Researcher: Which surface of the target, a SprT family protein from Paludifilum halophilum, does this 94-residue minibinder cover?

Target: MDEGALQAWVEEISLRDFKRPFRHRACLNRRLRTTGGRYFLSDHRIEVSHRHLEQLGKEVMVGVIRHELCHYHLHLQGKGYRHRDTDFKKLLAEVKGLRHTPPLPGSQRKERPYRYLLLCRSCGQKAYRKKRMDVGGSWS

Starting binder: MKKLTEEQAKELEKLLRELIEASERHEGEKTRVDAFKLKARLDGKWREYTFYPSKNEEVLDAKDDFSDYLFEHVDPDLIPDDFGPGLFIIIDLD

A model of the two together, with the target as the first chain:
């Protein structure tokens, strides 16, 4: 499925299941490995995992798209769009969206290197390395 | 490394403490696969945590509260695509 076909499919699901048009971008993302999709608050785009779509198929992935469209429509309506919000939980159930993406075959590989996210309050300390923090080392 | 605003640091500390407590209350519901790893400095001390997938709604909500805040307020473009296996968060809240 190419991105033009994905765009049309997301628009179809939005009208069919939510009775509202999807007016923003739907994109394939080839790097997603755990989540089947993402919704972006800043520009309202939806990304769909290329790997999950290929391996799980459209029948499973419609549930992922419904999940992201719950975020999209509730966010634009100024309603509770976060996973804990009652509005989100109710709409997700109504449209039969998935709370969690089914895993890909082989997603439990033991030897993948970690990706790091480094956050600090005061940041007055030594710079941290991307891989891991070495307590005994210093960086320059 | 991303510097947190004071508001971000306070909210992340609150949400992280709630996630840690919920995870400890429901440890018997873990799977054998890592969800993500976290090393945090709280109260002047570094601690490591591994958060596993859970069926428990309290743990899921606490995890989602933490990850939703990171995605919404800290950096939606830098959060690894999967808040799950292969992610290691290092956070200094002091």
């Amino acid at each position: 499925m190419d991105e033009g076909a994905l765009q049309a499919w997301v628009e179809e699901i939005s009208l069919r299941d939510f009775k509202r048009p999807f007016r923003h971008r739907a994109c394939l993302n080839r790097r997603l490995r755990t989540t089947g999709g993402r919704y972006f608050l800043s520009d309202h785009r939806i990304e769909v995992s290329h790997r999950h779509l290929e391996q799980l198929g459209k029948e499973v992935m419609v549930g992922v798209i419904r999940h992201e469209l719950c975020h999209y429509h509730l966010h634009l309506q100024g309603k509770g769009y976060r996973h804990r919000d009652t509005d989100f939980k109710k709409l997700l159930a109504e449209v039969k969206g998935l709370r969690h993406t089914p895993p890909l075959p082989g997603s439990q590989r033991k030897e993948r290197p970690y990706r790091y996210l480094l956050l600090c309050r005061s940041c007055g300390q030594k710079a941290y390395r991307k891989k891991r923090m070495d307590v005994g080392g210093s960086w320059s | 490394m991303k510097k947190l605003t004071e508001e971000q640091a306070k909210e992340l500390e609150k949400l992280l403490r709630e996630l840690i407590e919920a995870s400890e209350r429901h440890e018997g519901e873990k799977t054998r696969v890592d969800a993500f790893k976290l090393k945090a400095r709280l109260d002047g001390k570094w601690r490591e945590y591994t958060f596993y997938p859970s069926k428990n709604e309290e743990v899921l909500d606490a995890k989602d509260d933490f990850s939703d805040y990171l995605f919404e307020h800290v950096d939606p473009d830098l959060i690894p695509d999967d808040f799950g296996p292969g992610l290691f968060i290092i956070i200094d809240l002091d």

Modeller: The binder's third strand pairs with the target's strand from Arg115 to Cys120, with the binder's N-terminus alongside. Its second helix faces a basic patch around the target's Arg84, Lys89 and Arg99, and the following loop reaches target residues Arg31 to Thr34. All structures and outcomes here are computed, not measured, with each effect coming from a comparison of predicted interfaces.

Researcher: Each trial edits the incumbent, the best binder so far. What do Leu4→Gln and Ala9→Tyr do?

Modeller: Predicted binding stays about the same, so neither is kept. In the first helix, Tyr9 extends alanine's contact with the target's Arg121 to Leu119 and Cys120. But Gln4 loses leucine's packing and backbone hydrogen bond, and the pose shifts. Gains and losses may cancel.

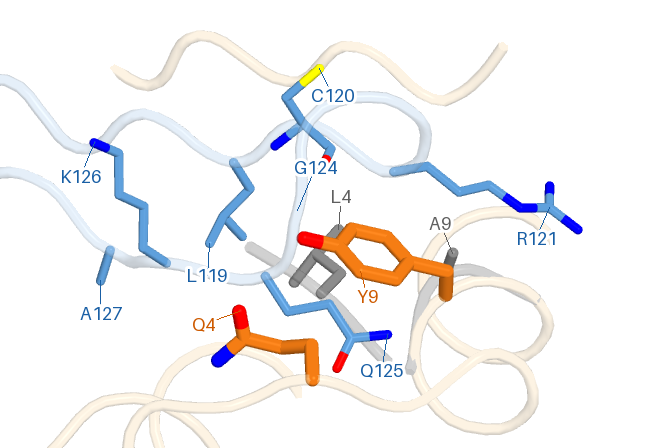
Ala9→Tyr and Leu4→Gln near the target's Leu119, Cys120 and Arg121, with old side chains gray, new ones orange and target residues blue. These views use one predicted model apiece and draw its polar contacts as dashes; only those that persist from model to model count as bonds in the text.

Researcher: And Lys37→Val, in the first strand?

Modeller: That is predicted to bind worse. Lysine rests against the target's Tyr114, whereas valine makes no lasting contact, probably because it is too short.

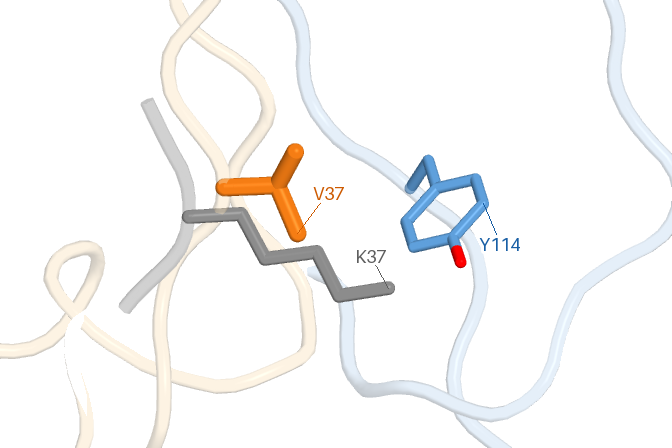
Lys37→Val beside the target's Tyr114.

Researcher: What about Val74→Leu with Phe88→Lys?

Modeller: The pair is predicted to bind better and becomes the incumbent. In the loop after the second helix, Leu74 packs against the target's Leu119, which valine only grazes. In the third strand, Lys88 keeps phenylalanine's backbone pairing and its packing on the target's Tyr114 and Tyr116. Fuller hydrophobic contact is a plausible cause, but neither edit is isolated.

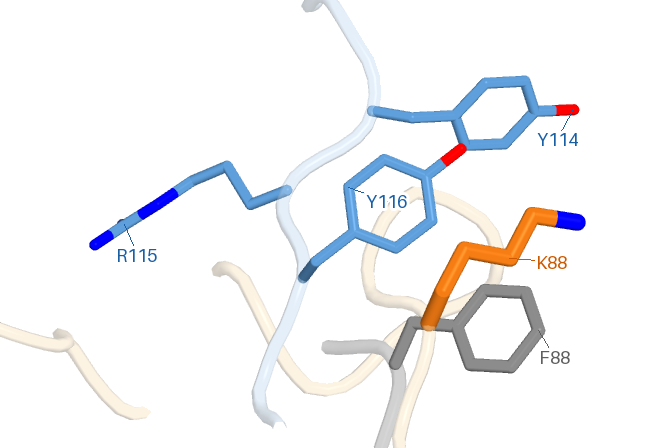
Phe88→Lys with the target's Tyr114, Arg115 and Tyr116.

Researcher: How does Lys3→Arg fare, near the N-terminus?

Modeller: It is predicted to bind worse. Both side chains touch the target's Cys123, so local contacts offer no explanation. Elsewhere, the binder's Asp81 loses contact with the target's Leu32 and its hydrogen bond to Arg33.

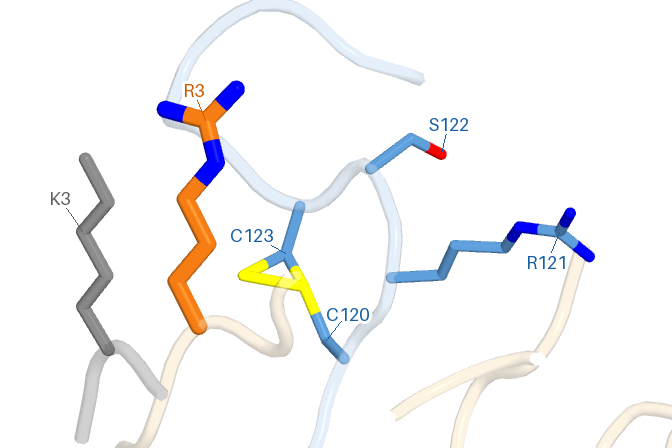
Lys3→Arg near target residues Cys120 to Cys123.

Researcher: Suppose we combine Asp81→His and Ile91→Phe?

Modeller: The variant is expected to bind worse. From its loop, Asp81 hydrogen-bonds to the target's backbone from Arg33 to Thr35, as suits a small carboxylate. Histidine merely touches Thr35. Phe91 lies against the target's Leu119 just as isoleucine does, so suspicion falls on the lost bonds, without proof.

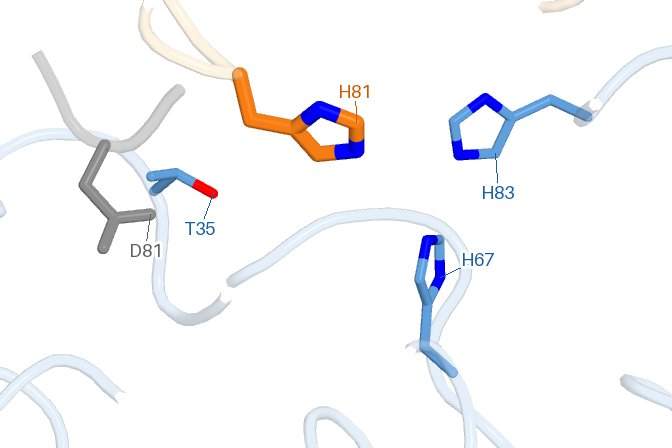
Asp81→His with the target's Thr35, His67 and His83.

Researcher: What happens next door, with Pro80→Trp?

Modeller: Tryptophan is predicted to bind worse. Proline brushes the target's Leu32 and Arg38, and the larger ring only brushes Thr35. It gains no real packing, and the loop may miss proline's rigidity.

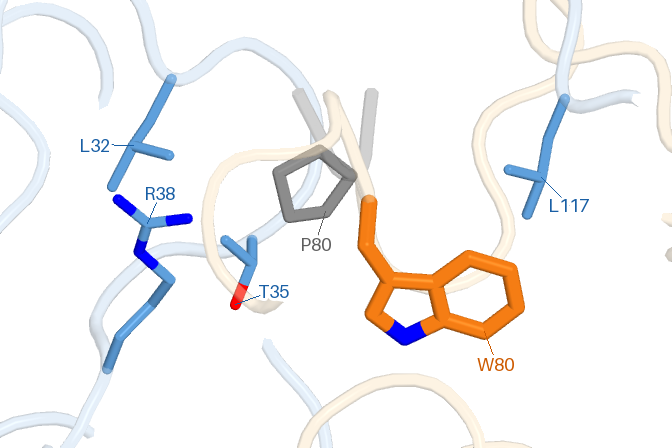
Pro80→Trp amid the target's Leu32, Thr35, Arg38 and Leu117.

Researcher: And Glu57→Leu, in the second helix?

Modeller: It is predicted to bind far worse. Glutamate forms a salt bridge with the target's Lys89, while the leucine variant cannot be placed reliably on the target at all. Removing negative charge beside the basic patch is a likely cause.

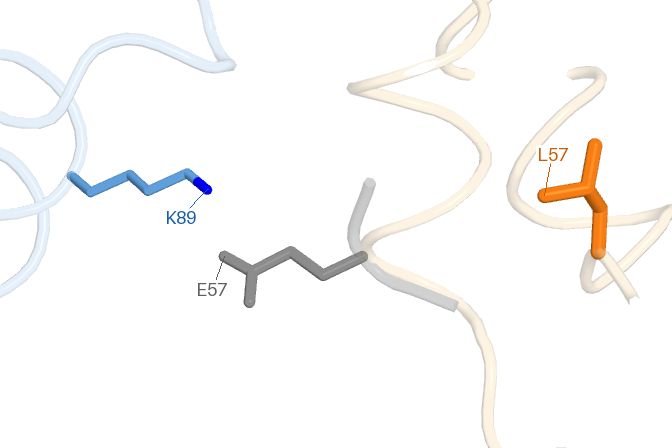
Glu57→Leu beside the target's Lys89.

Researcher: What does Glu57→Lys give?

Modeller: This too is predicted to bind far worse, with no dependable binding arrangement. A positive charge replaces the partner of the target's Lys89, and the basic patch would presumably repel it.

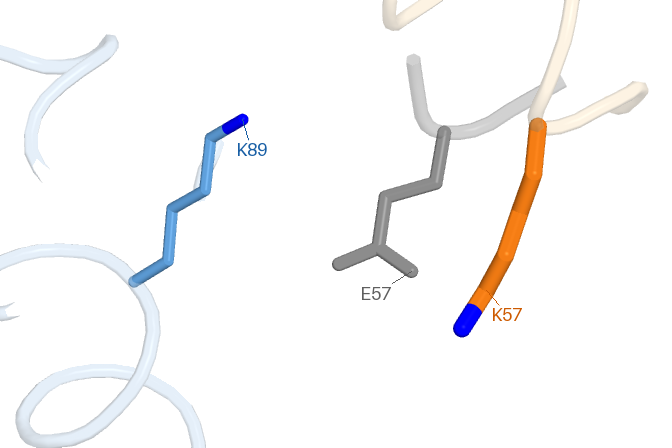
Glu57→Lys beside the target's Lys89.

Researcher: How about Lys3→Arg together with Glu57→Gln?

Modeller: Together they are predicted to bind far worse. Arg3 still touches the target's Cys123, but Gln57 loses the Lys89 salt bridge and only skims Arg99. Lys3→Arg alone costs less, which implicates position 57. Glutamine has nearly glutamate's shape, so charge seems to be what matters.

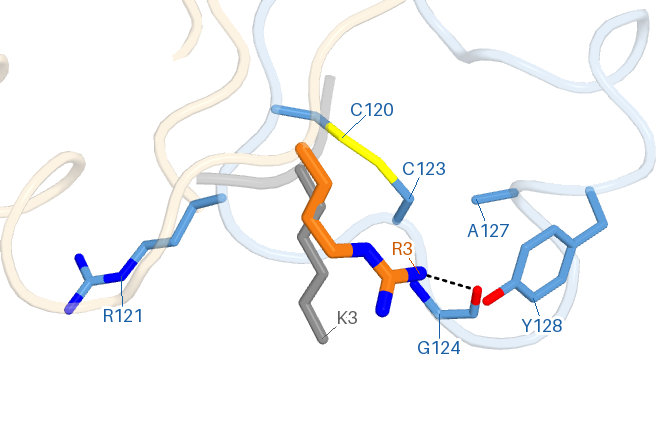
Lys3→Arg near the target's Cys120, Arg121, Cys123 and Tyr128.

Researcher: What comes of Met1→Leu with Lys88→Arg?

Modeller: The result is predicted to bind worse. Leu1 keeps methionine's contacts with the target's Leu118 and Cys120 and adds Cys123 and Tyr128. Arg88 keeps the strand pairing, hydrogen-bonds to the target's Tyr114 and reaches Trp139. These added contacts leave the decline unexplained.

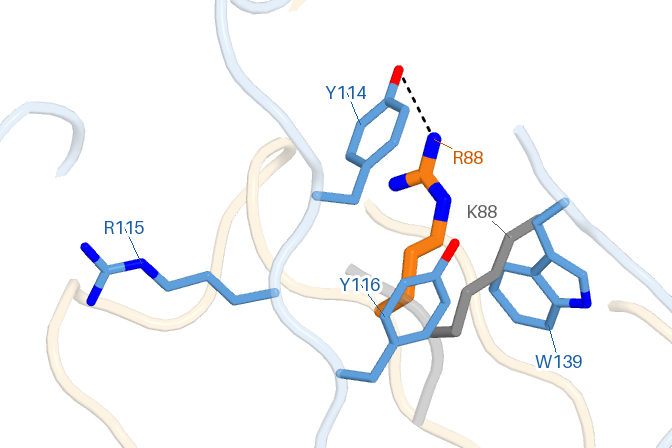
Lys88→Arg with target residues Tyr114 to Tyr116 and Trp139.

Researcher: And Glu18→Asp with Tyr69→Ala?

Modeller: This variant is predicted to bind better, and both edits are carried forward. Neither original residue holds a steady target contact. Now Asp18, in the first helix, forms a salt bridge with the target's Arg84. Ala69, in the second, lightly touches the target's Arg82, which the binder's Leu15 also meets. Removing the ring may let the helices settle against these arginines, though the two contributions cannot be separated.

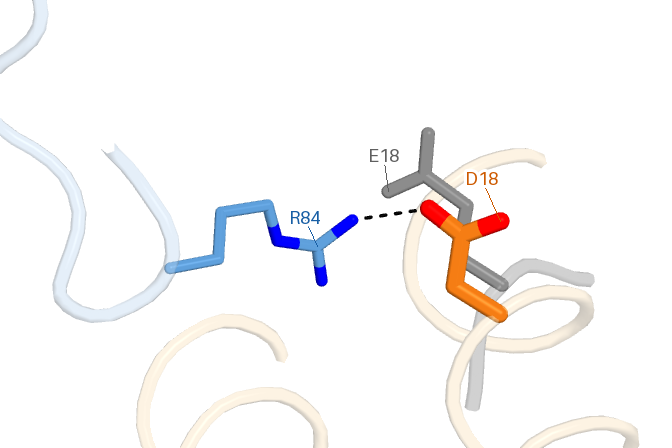
Glu18→Asp beside the target's Arg84.

Researcher: What does Lys3→Arg do on this incumbent?

Modeller: Here it is predicted to bind about equally, and Lys3 stays. Arginine packs against the target's Cys123, which lysine now only grazes, while the binder's Asp81 loses its hydrogen bond to the target's Thr35 backbone. The earlier penalty seems to depend on the surrounding design.

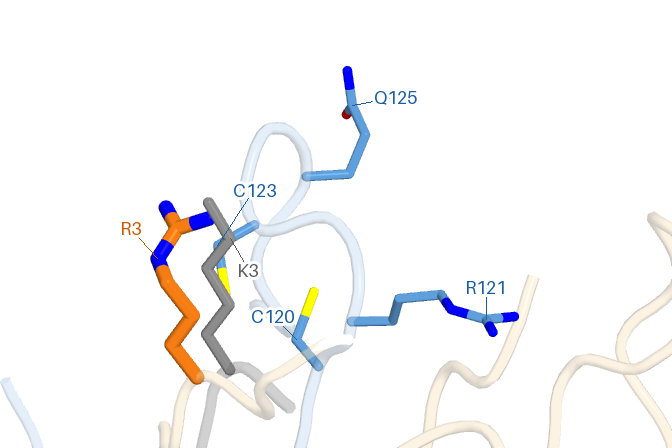
Lys3→Arg with the target's Cys120, Arg121, Cys123 and Gln125.

Researcher: What about Met1→Ala and Asp77→Asn?

Modeller: Predicted binding hardly changes, so the incumbent stands. Alanine gives up most of methionine's packing on the target's Leu118 and Gln125 to Ala127. In the loop, Asn77 packs against the target's Arg31 and hydrogen-bonds to it through its backbone, where aspartate makes only glancing contact. Either these changes offset each other or neither matters much.

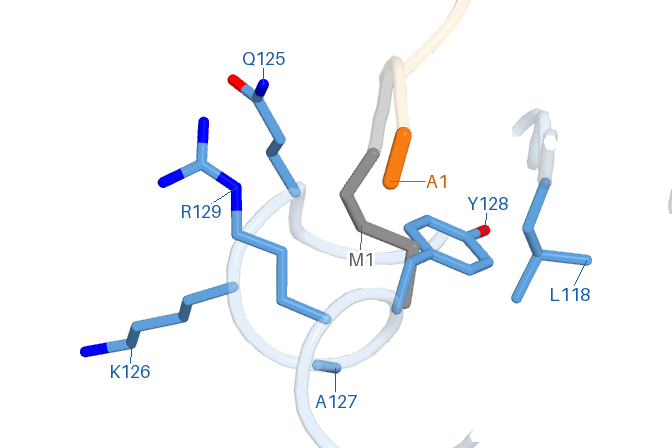
Met1→Ala near the target's Leu118 and Gln125 to Arg129.

Researcher: And Glu7→Lys, in the first helix?

Modeller: It is predicted to bind better and joins the incumbent. Neither side chain has a steady target contact, so the effect looks indirect. The N-terminus rearranges: the binder's Lys3 hydrogen-bonds to the target's Ser122 and its Leu4 meets Arg121, while its Lys2 loses a backbone bond to Cys120. Why that helps is unclear.

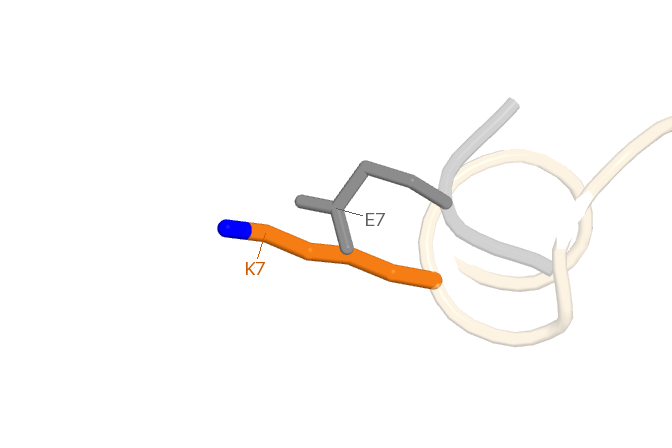
Glu7→Lys, with no target residue close enough to draw.

Researcher: How do His73→Ala and Gly86→Ser compare?

Modeller: They are predicted to bind much like the incumbent and are dropped. At the end of the second helix, alanine loses histidine's faint contact with the target's Gln125. Just before the third strand, Ser86 keeps glycine's backbone bond to the target's Arg115 and adds packing on Arg112 and Tyr114, with no net benefit.

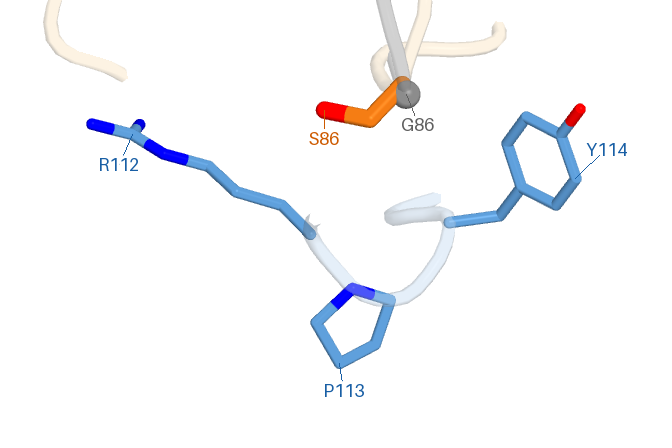
Gly86→Ser with the target's Arg112, Pro113 and Tyr114.

Researcher: What of Glu57→Asp with Leu74→Phe?

Modeller: Predicted binding is essentially level, and neither is kept. In this incumbent, Glu57 hydrogen-bonds to the target's His100, whereas aspartate has no steady partner. Phe74 extends leucine's contacts with the target's Leu117 and Gln125 to Leu118, Leu119 and Lys126. Position 57 may need negative charge more than a particular bond, although the phenylalanine could be masking a loss.

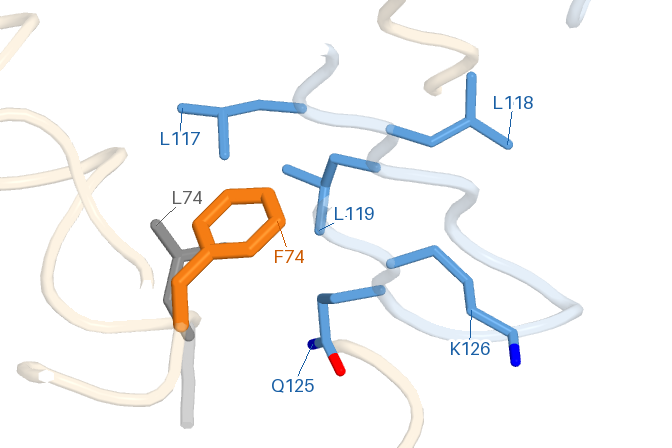
Leu74→Phe with target residues Leu117 to Leu119, Gln125 and Lys126.

Researcher: And Asp61→Ile with Asp82→Ser?

Modeller: That combination is predicted to bind far worse, and no trustworthy pose emerges. From the second helix, Asp61 forms salt bridges with the target's Lys89 and Arg99 and lies against His83 and Arg84. Asp82, in the loop, simply touches the target's Thr34. Isoleucine cannot make salt bridges, so it is the likelier cause, though both edits remove an acid.

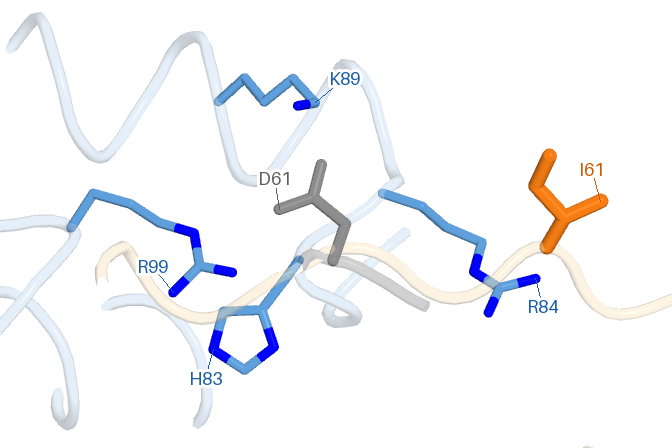
Asp61→Ile with the target's His83, Arg84, Lys89 and Arg99.

Researcher: What follows from Glu11→Phe and Leu87→Phe?

Modeller: The pair is predicted to bind far worse. In the first helix, Glu11's salt bridge with the target's Arg82 disappears, and phenylalanine finds no replacement contact. In the third strand, Phe87 keeps leucine's contact with the target's Arg115 and adds Leu117. The lost charge pair is a plausible cause, but the N-terminal contacts also shift and the larger strand residue may contribute.

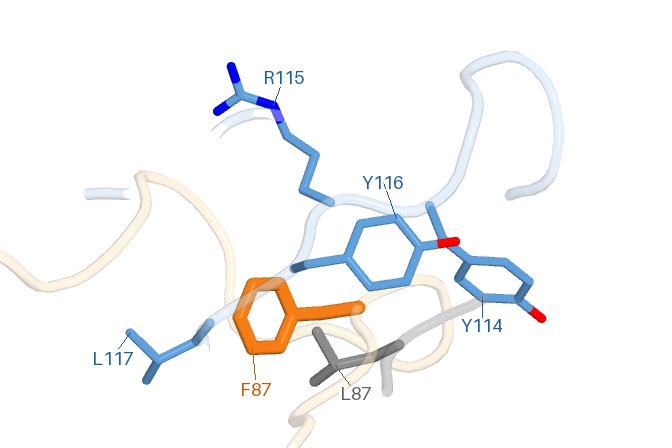
Leu87→Phe along target residues Tyr114 to Leu117.

Researcher: And Glu48→Gln with Glu72→Arg?

Modeller: They are predicted to bind worse. Position 48, in the second strand, has no stable target contact either way. Glu72, in the second helix, packs against the target's Phe40 and Leu41 and hydrogen-bonds to Leu41 and Ser42. Arginine trades these for a hydrogen bond to Thr35 and sits close to the target's positively charged Arg38. Lost bonds and repulsion probably explain the decline, though Glu72→Arg is not isolated.

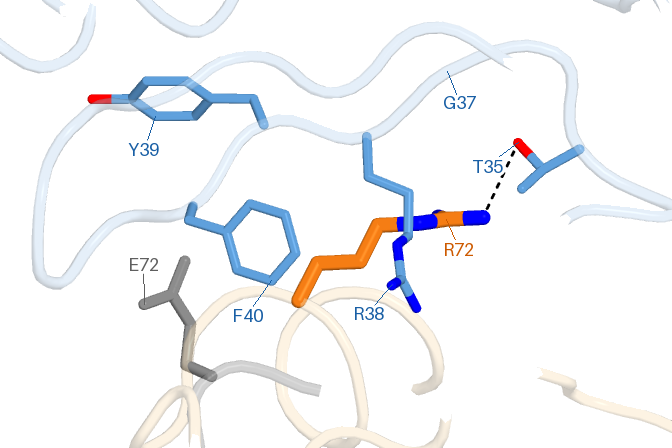
Glu72→Arg with the target's Thr35 and Gly37 to Phe40.

Researcher: Which design comes out best overall?

Modeller: The one carrying Glu7→Lys, Glu18→Asp, Tyr69→Ala, Val74→Leu and Phe88→Lys. It is predicted to bind far better than the start, with a confidently modelled interface.

Final binder: MKKLTEKQAKELEKLLRDLIEASERHEGEKTRVDAFKLKARLDGKWREYTFYPSKNEEVLDAKDDFSDALFEHLDPDLIPDDFGPGLKIIIDLD

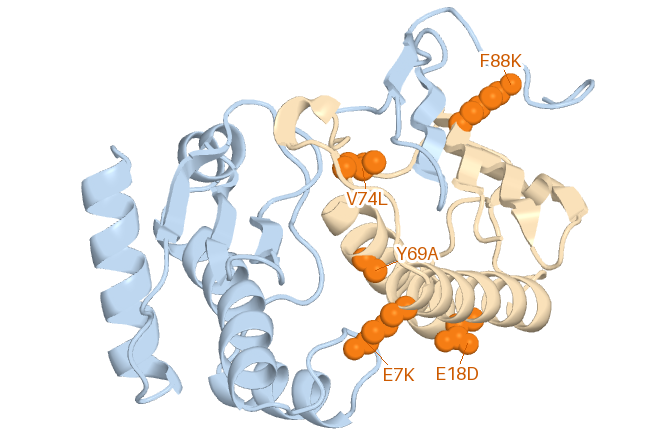
The final complex, with the target pale blue, the binder pale orange and side chains that differ from the start as orange spheres.

Researcher: So what does this target want from a binder?

Modeller: The predictions chiefly favor acids facing the target's Arg82, Arg84, Lys89 and Arg99, supplied by the binder's Glu11, Asp18, Glu57, Asp61, Asp64 and Asp65. The evidence is clearest at position 57. Support for 11, 18 and 61 comes from paired edits, and for 64 and 65 from contacts alone. The binder's Asp81 and Glu72 also appear valuable, hydrogen-bonding to the target's loops at Arg33 to Thr35 and at Leu41 and Ser42.

Along the target's Arg115 to Arg121, the favored designs keep the backbone pairing of binder residues 86 to 92, with hydrophobic side chains at 74, 90 and 91 against the target's Leu117 to Leu119. They have lysine at binder positions 37 and 88, proline at 80, alanine at 69 and, for unclear reasons, lysine at 7.

The predictions argue against neutralizing or reversing the interface acids, and against adding bulk merely to gain contacts, which repeatedly brings no predicted improvement.